# Side-chain requirements for a minibinder against an anti-sigma factor antagonist

The target was an anti-sigma factor antagonist from Glycomycetaceae, or possibly one domain of it: MGQDTLQPARRDGVRGTSGDGAPEPELGLGLSTVGDYAVISVTGEIDMYTAPQLREAVRQLSSEGRMRVAIDLTPTEFCDSTGLGVLIGARRRLSDAGGSLVVVCANPRIRKLLDLTGLDKVLDVREAVPGE

The starting design was a 74-residue minibinder: SRELARLTARRAELIRRFLDRGPDPEEEHEMIEAFAEVKLKSIALGKARTPEEKRRYADEMREILDRAERRLAQ

A model of the two together, with the target as the first chain:
């Protein structure tokens, strides 16, 4: 019973920042390996409330010596400038360690944001995870 | 136009400097928004029908880029 039940009150009625009654937003982060790449698949919305989770996942992979990371935004529903900031920080962290970042994105809205910010010229953006 | 090409090249150079210097998270957010705003104004400049409109958008782009460059110089 312990600590697992500490969340039921938040599940059964507490509405934090969402007007639709949903619980606190969070990212679905899937970790896998494809070829030489450690892949983080990101489901949900990347904004100021959820971006720290993605930043921490990249930090952890880098601290474990993973030099090639792919952030897969294919199942990502939304990404704002804070989310793009995470991608920039991830690129810098990996580059400083001698590695590299690939961003996988087919979502036209997110691609438009990358174009508007100029980040599509400096981030390695692809349609699919490299490998195999 | 030569001025649009220069402003576009300047934006690209400032983006590269921004990525190379590793700014703090708060500057990161503001810089990204500035680059997006300049891009939107460059599109508006390309669609402008009068020299006065073109000058206005170019001036606005320059102001945003000037501010961005000052932040990078910190």
């Amino acid at each position: 019973m312990g600590q697992d039940t500490l969340q039921p009150a938040r599940r059964d009625g507490v509405r934090g920042t969402s007007g639709d009654g949903a619980p606190e937003p969070e990212l679905g982060l899937g970790l896998s390996t494809v070829g030489d790449y450690a892949v983080i698949s990101v489901t949900g919305e990347i904004d100021m409330y959820t971006a720290p989770q993605l930043r921490e996942a990249v930090r952890q992979l880098s601290s474990e010596g993973r030099m090639r990371v792919a952030i897969d935004l294919t199942p990502t529903e939304f990404c704002d400038s804070t989310g793009l900031g995470v991608l920039i920080g991830a690129r810098r962290r990996l580059s400083d360690a001698g590695g590299s970042l690939v961003v996988v994105c087919a979502n036209p809205r997110i691609r438009k944001l990358l174009d508007l910010t100029g980040l599509d010229k400096v981030l390695d953006v692809r349609e699919a995870v490299p490998g195999e | 136009s030569r001025e649009l090409a220069r402003l576009t090249a300047r934006r690209a150079e400032l983006i590269r400097r921004f990525l190379d210097r590793g700014p703090d998270p708060e500057e990161e957010h503001e810089m990204i928004e500035a680059f997006a705003e300049v891009k939107l104004k460059s599109i508006a400049l390309g669609k402008a029908r009068t020299p006065e409109e073109k000058r206005r958008y170019a001036d606005e782009m320059r102001e945003i880029l000037d501010r961005a460059e000052r932040r990078l110089a910190q």

The site comprised two largely helical stretches of the target, one around S81 to I88 and the other from D115 to V122. Binder helix 1 faced it with R11, I15, F18 and L19, the following loop with E28, and helix 2 with H29, I32, E33, F35, A36, K39 and L40.

All structures and binding outcomes were computed from models of the complex, not measured. Each round compared one mutation with the baseline, the best design up to that point.

## Helix contacts with target D115 to T117 and I88

In round 1, the F35H form was predicted to perform worse against the target than the baseline. Binder F35 had rested against target T117, whereas the variant could not be placed reliably. The smaller, more polar ring was probably a poor substitute in that contact.

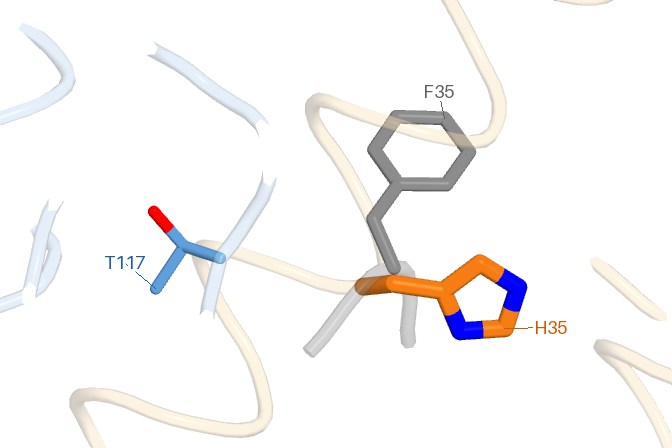
F35H beside target T117, with the old side chain in gray, the new one in orange and target residues in blue. Throughout, dashed lines are the polar contacts of just the one model drawn; only those that persist from model to model count as bonds in the text.

With F35Y in round 2, predicted binding went down, and again no dependable pose emerged. Tyrosine kept the ring that had met target T117 but added a hydroxyl, so both substitutions suggested that polarity was unwelcome here.

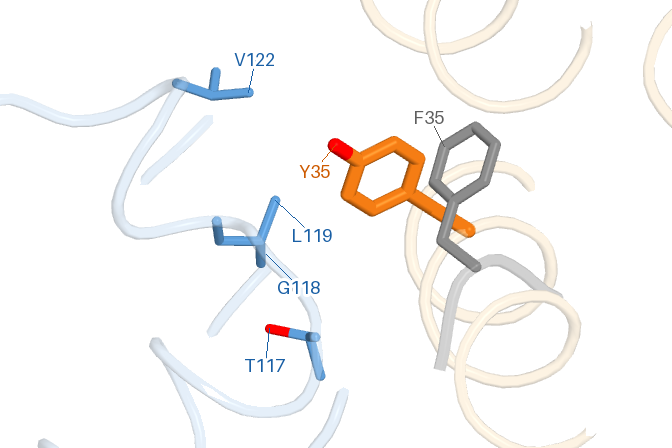
F35Y with target T117, G118, L119 and V122.

When K39N was introduced in round 3, modelled binding weakened. Binder K39 had formed a salt bridge with target D115 and lain against L116. The variant's placement was uncertain, but a short, neutral asparagine would have lacked both the charge and the reach of lysine.

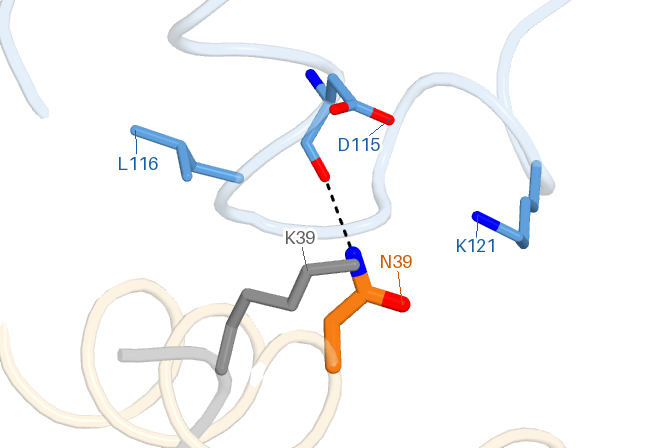
K39N with target D115, L116 and K121.

Modelling in round 4 suggested that, upon F18D, the binder lost affinity. Binder F18 had covered target I88, and the variant had no convincing pose, plausibly because a carboxylate is costly to bury against an aliphatic side chain.

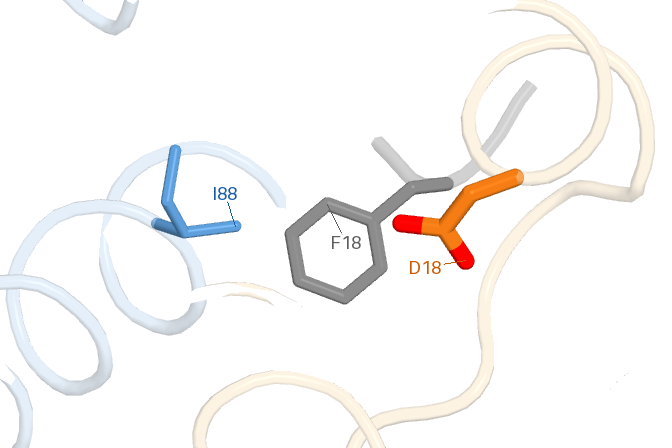
F18D beside target I88.

## The loop and the face of helix 2

E28A, applied in round 5, yielded a binder predicted to be tighter. Binder E28 had leaned on target G85, which alanine only grazed. Elsewhere, binder R21 gained a backbone hydrogen bond with target R92, binder H29 a hydrogen bond to T82, and binder I32 contact with L119, while binder I15 lost its contact with G118. Removing a charged side chain may have let the neighbouring residues settle better. The E28A design became the baseline.

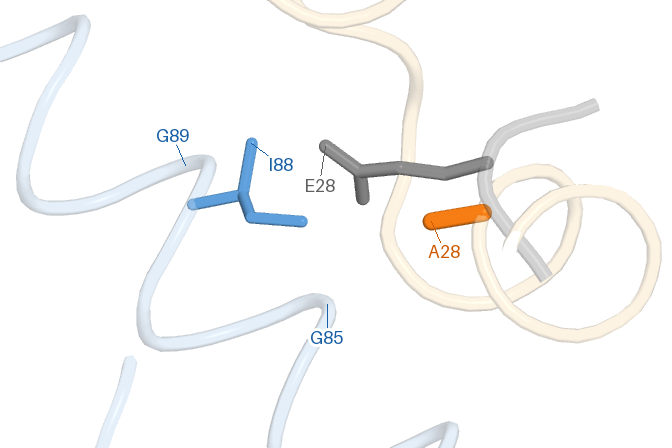
E28A with target G85, I88 and G89.

In round 6, the A36W form performed far worse than this baseline in the predictions. The methyl group of binder A36 had sat against target L116. No reliable complex was obtained with tryptophan, suggesting that the helix passed too close to the target to admit an indole.

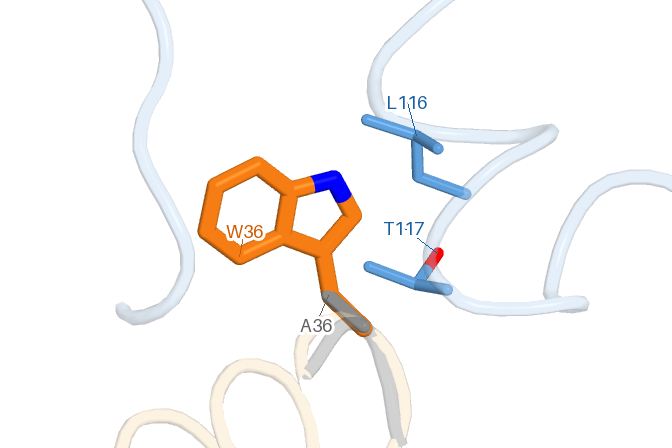
A36W laid onto the earlier design's pose, with target L116 and T117.

For I32E in round 7, computed binding fell sharply. Binder I32 had nestled among target S81, L84, I88, T117 and L119, spanning both halves of the site. Glutamate would have put a charge into this largely nonpolar patch, a likely reason why the variant found no well-defined position.

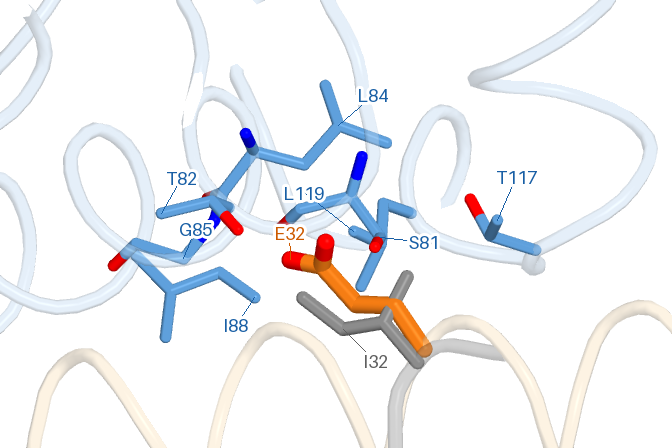
I32E superimposed on the earlier pose, with target residues including S81, L84, I88, T117 and L119.

Introducing I32M in round 8 greatly weakened predicted binding and likewise left the pose unresolved. Hydrophobicity alone therefore seemed insufficient. The patch around target L84 and L119 apparently suited compact, branched isoleucine better than a longer, flexible chain.

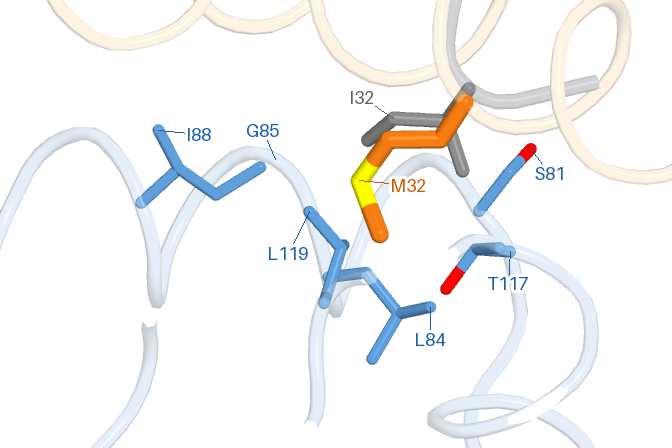
I32M overlaid on the earlier pose, with target residues including L84, I88, T117 and L119.

The round 9 models indicated that E33R cost the binder affinity. Binder E33 had hydrogen-bonded to target S81, which arginine scarcely reached, and the backbone bond between binder R21 and target R92 also disappeared. The serine probably favored an acceptor, a role that arginine's side chain could not fill.

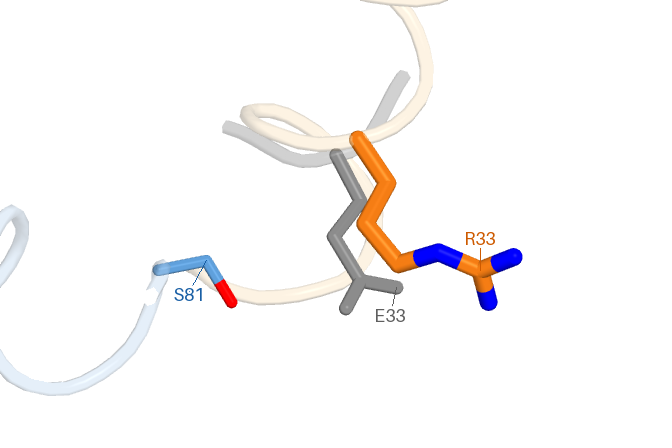
E33R beside target S81.

H29D, in round 10, yielded a much looser binder by prediction. Binder H29 had hydrogen-bonded to target S81 and T82. Aspartate's charge may have been unsuitable there, particularly one turn from binder E33, although no trustworthy pose was available to confirm this.

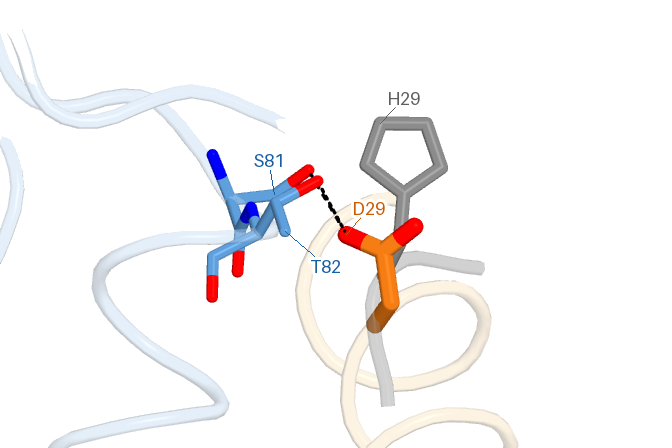
H29D with target S81 and T82.

## Helix 1 and the first turn of helix 2

In round 11, the F18W form was computed to bind less well than the baseline, still the E28A design. Tryptophan preserved the contact with target I88, but binder H29 lost its hydrogen bonds to target S81 and T82, and binder R21 its backbone bond with R92. The larger ring seemed to fit at the expense of other contacts.

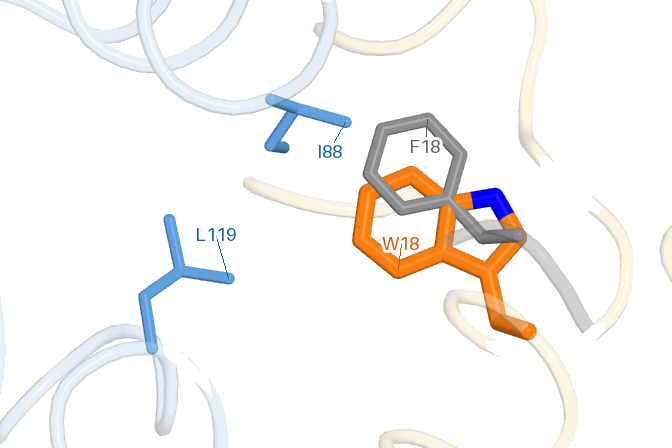
F18W with target I88 and L119.

With R11S in round 12, predicted binding dropped steeply. Binder R11 had hydrogen-bonded to the backbone of target L116. Serine was presumably too short to bridge that distance, and the variant could not be positioned with confidence.

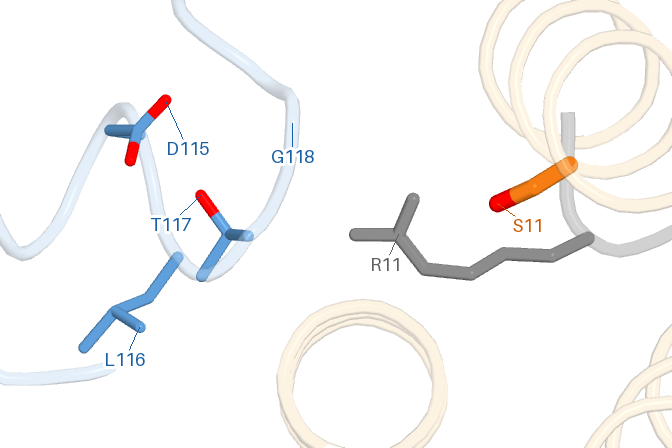
R11S with target D115, L116, T117 and G118.

When H29P was introduced in round 13, modelled binding improved greatly. Histidine's hydrogen bonds to target S81 and T82 gave way to proline packing against both, with a backbone hydrogen bond to S81. Binder E33 also gained packing against S81, whereas binder F18 and I32 lost contact with target I88, and binder R21 lost its bond with R92. Proline is well suited to the first turn of a helix and may have stiffened it while offering a compact surface. The mutation was carried forward with E28A.

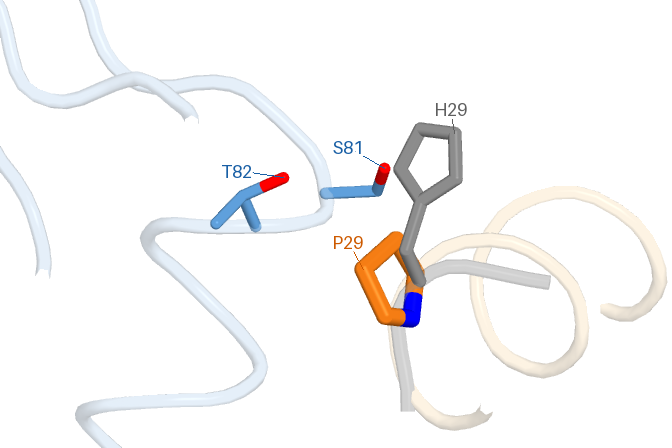
H29P with target S81 and T82.

Modelling in round 14 suggested that, upon R11E, the binder lost much of its affinity. In the new baseline, binder R11 had bonded to the backbone of target L116 and T117; glutamate held no stable contact. The pose shifted, bringing binder P25 against target G85, I88 and R92 while separating binder P23, P29 and I32 from target I88, T82 and L119, respectively. Together with R11S, this pointed to a need for a long hydrogen-bond donor.

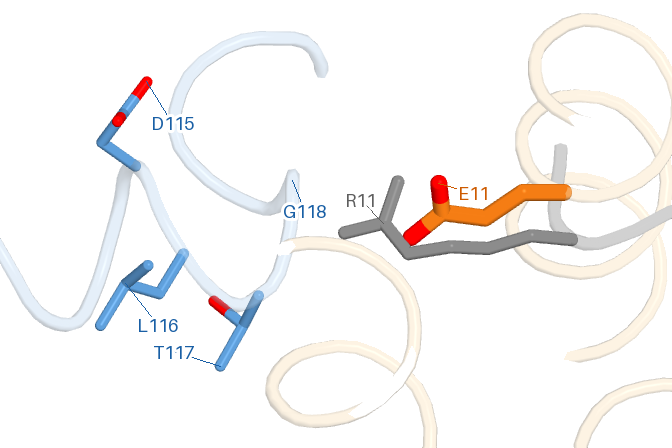
R11E with target D115, L116, T117 and G118.

I32G, applied in round 15, produced a binder expected to be far looser. Glycine removed the side chain that had lain among target S81, L84, T117 and L119, and no credible pose remained. Both the empty space and glycine's low helix propensity could have contributed.

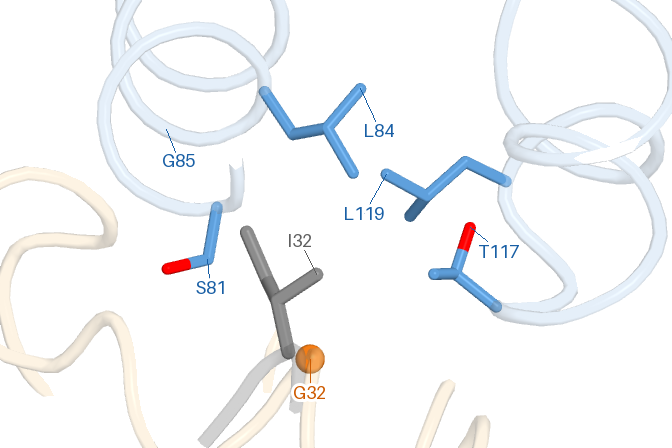
I32G with target S81, L84, G85, T117 and L119.

In round 16, the P29W form was predicted to perform far worse than the baseline. Tryptophan still touched target S81 but kept neither proline's backbone hydrogen bond to it nor the contact with T82. Its bulk probably hindered the close approach of helix 2.

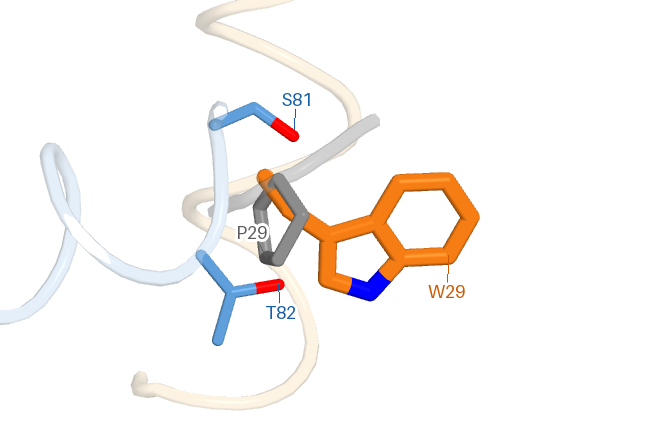
P29W with target S81 and T82.

For L19A in round 17, predicted binding went up. Alanine retained leucine's packing against target I88 and V122 and its backbone hydrogen bond with R92. Binder F18 and G22 gained backbone bonds with R92, and binder D20 formed a salt bridge with target R91, although binder P23, P29 and F35 lost contact with target I88, T82 and T117, respectively. The smaller side chain may have let the end of helix 1 draw nearer to the target's arginines. The mutation was retained.

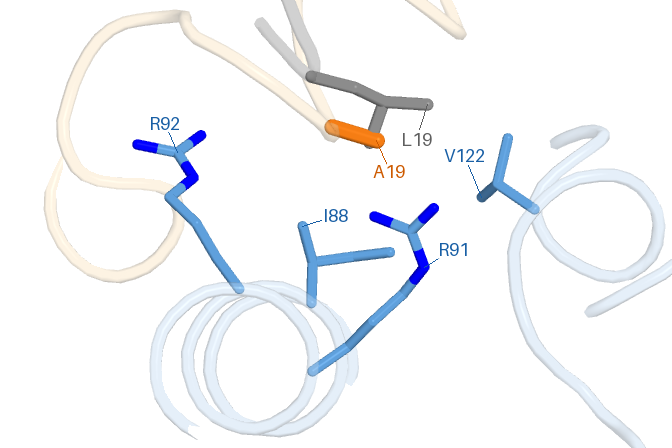
L19A with target I88, R91, R92 and V122.

## The interface as a whole

The best design combined E28A, H29P and L19A and had this sequence: SRELARLTARRAELIRRFADRGPDPEEAPEMIEAFAEVKLKSIALGKARTPEEKRRYADEMREILDRAERRLAQ

It was predicted to bind far better than the starting design, and its interface was modelled with confidence.

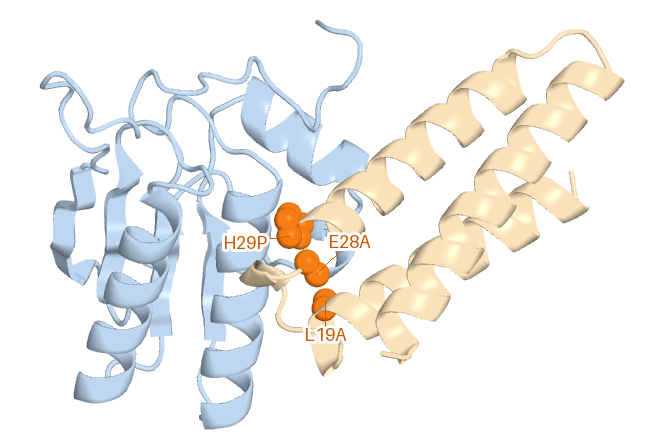
The final complex, with the target in pale blue, the binder in pale orange and the side chains changed by L19A, E28A and H29P as orange spheres.

The predictions favored a binder anchored by isoleucine at position 32, among target S81, L84, T117 and L119, and by arginine at 11, reaching the target backbone at L116 and T117. Target S81 was best served by proline at binder position 29 and an acceptor, glutamate, at 33. Alanine was preferred at binder positions 19, 28 and 36, probably because it allowed a close approach.

In the final model, the binder backbone at the end of helix 1 engaged target R92, binder D20 paired with R91, binder P25 lay across G85, I88, G89 and R92, and binder E26 formed salt bridges with target R55 and R93. D20, P25 and E26 were never varied, so their importance remained untested. Binder F18, F35 and K39 outperformed their replacements in earlier baselines, although the phenylalanine packing and the salt bridge to target D115 were absent from the final model.

The predictions argued against negative charge at binder positions 11, 18, 29 and 32, tryptophan at 18, 29 and 36, polar rings at 35 and arginine at 33. They also disfavored shortening the side chains at 11 and 39, and every replacement tried for I32, even hydrophobic methionine.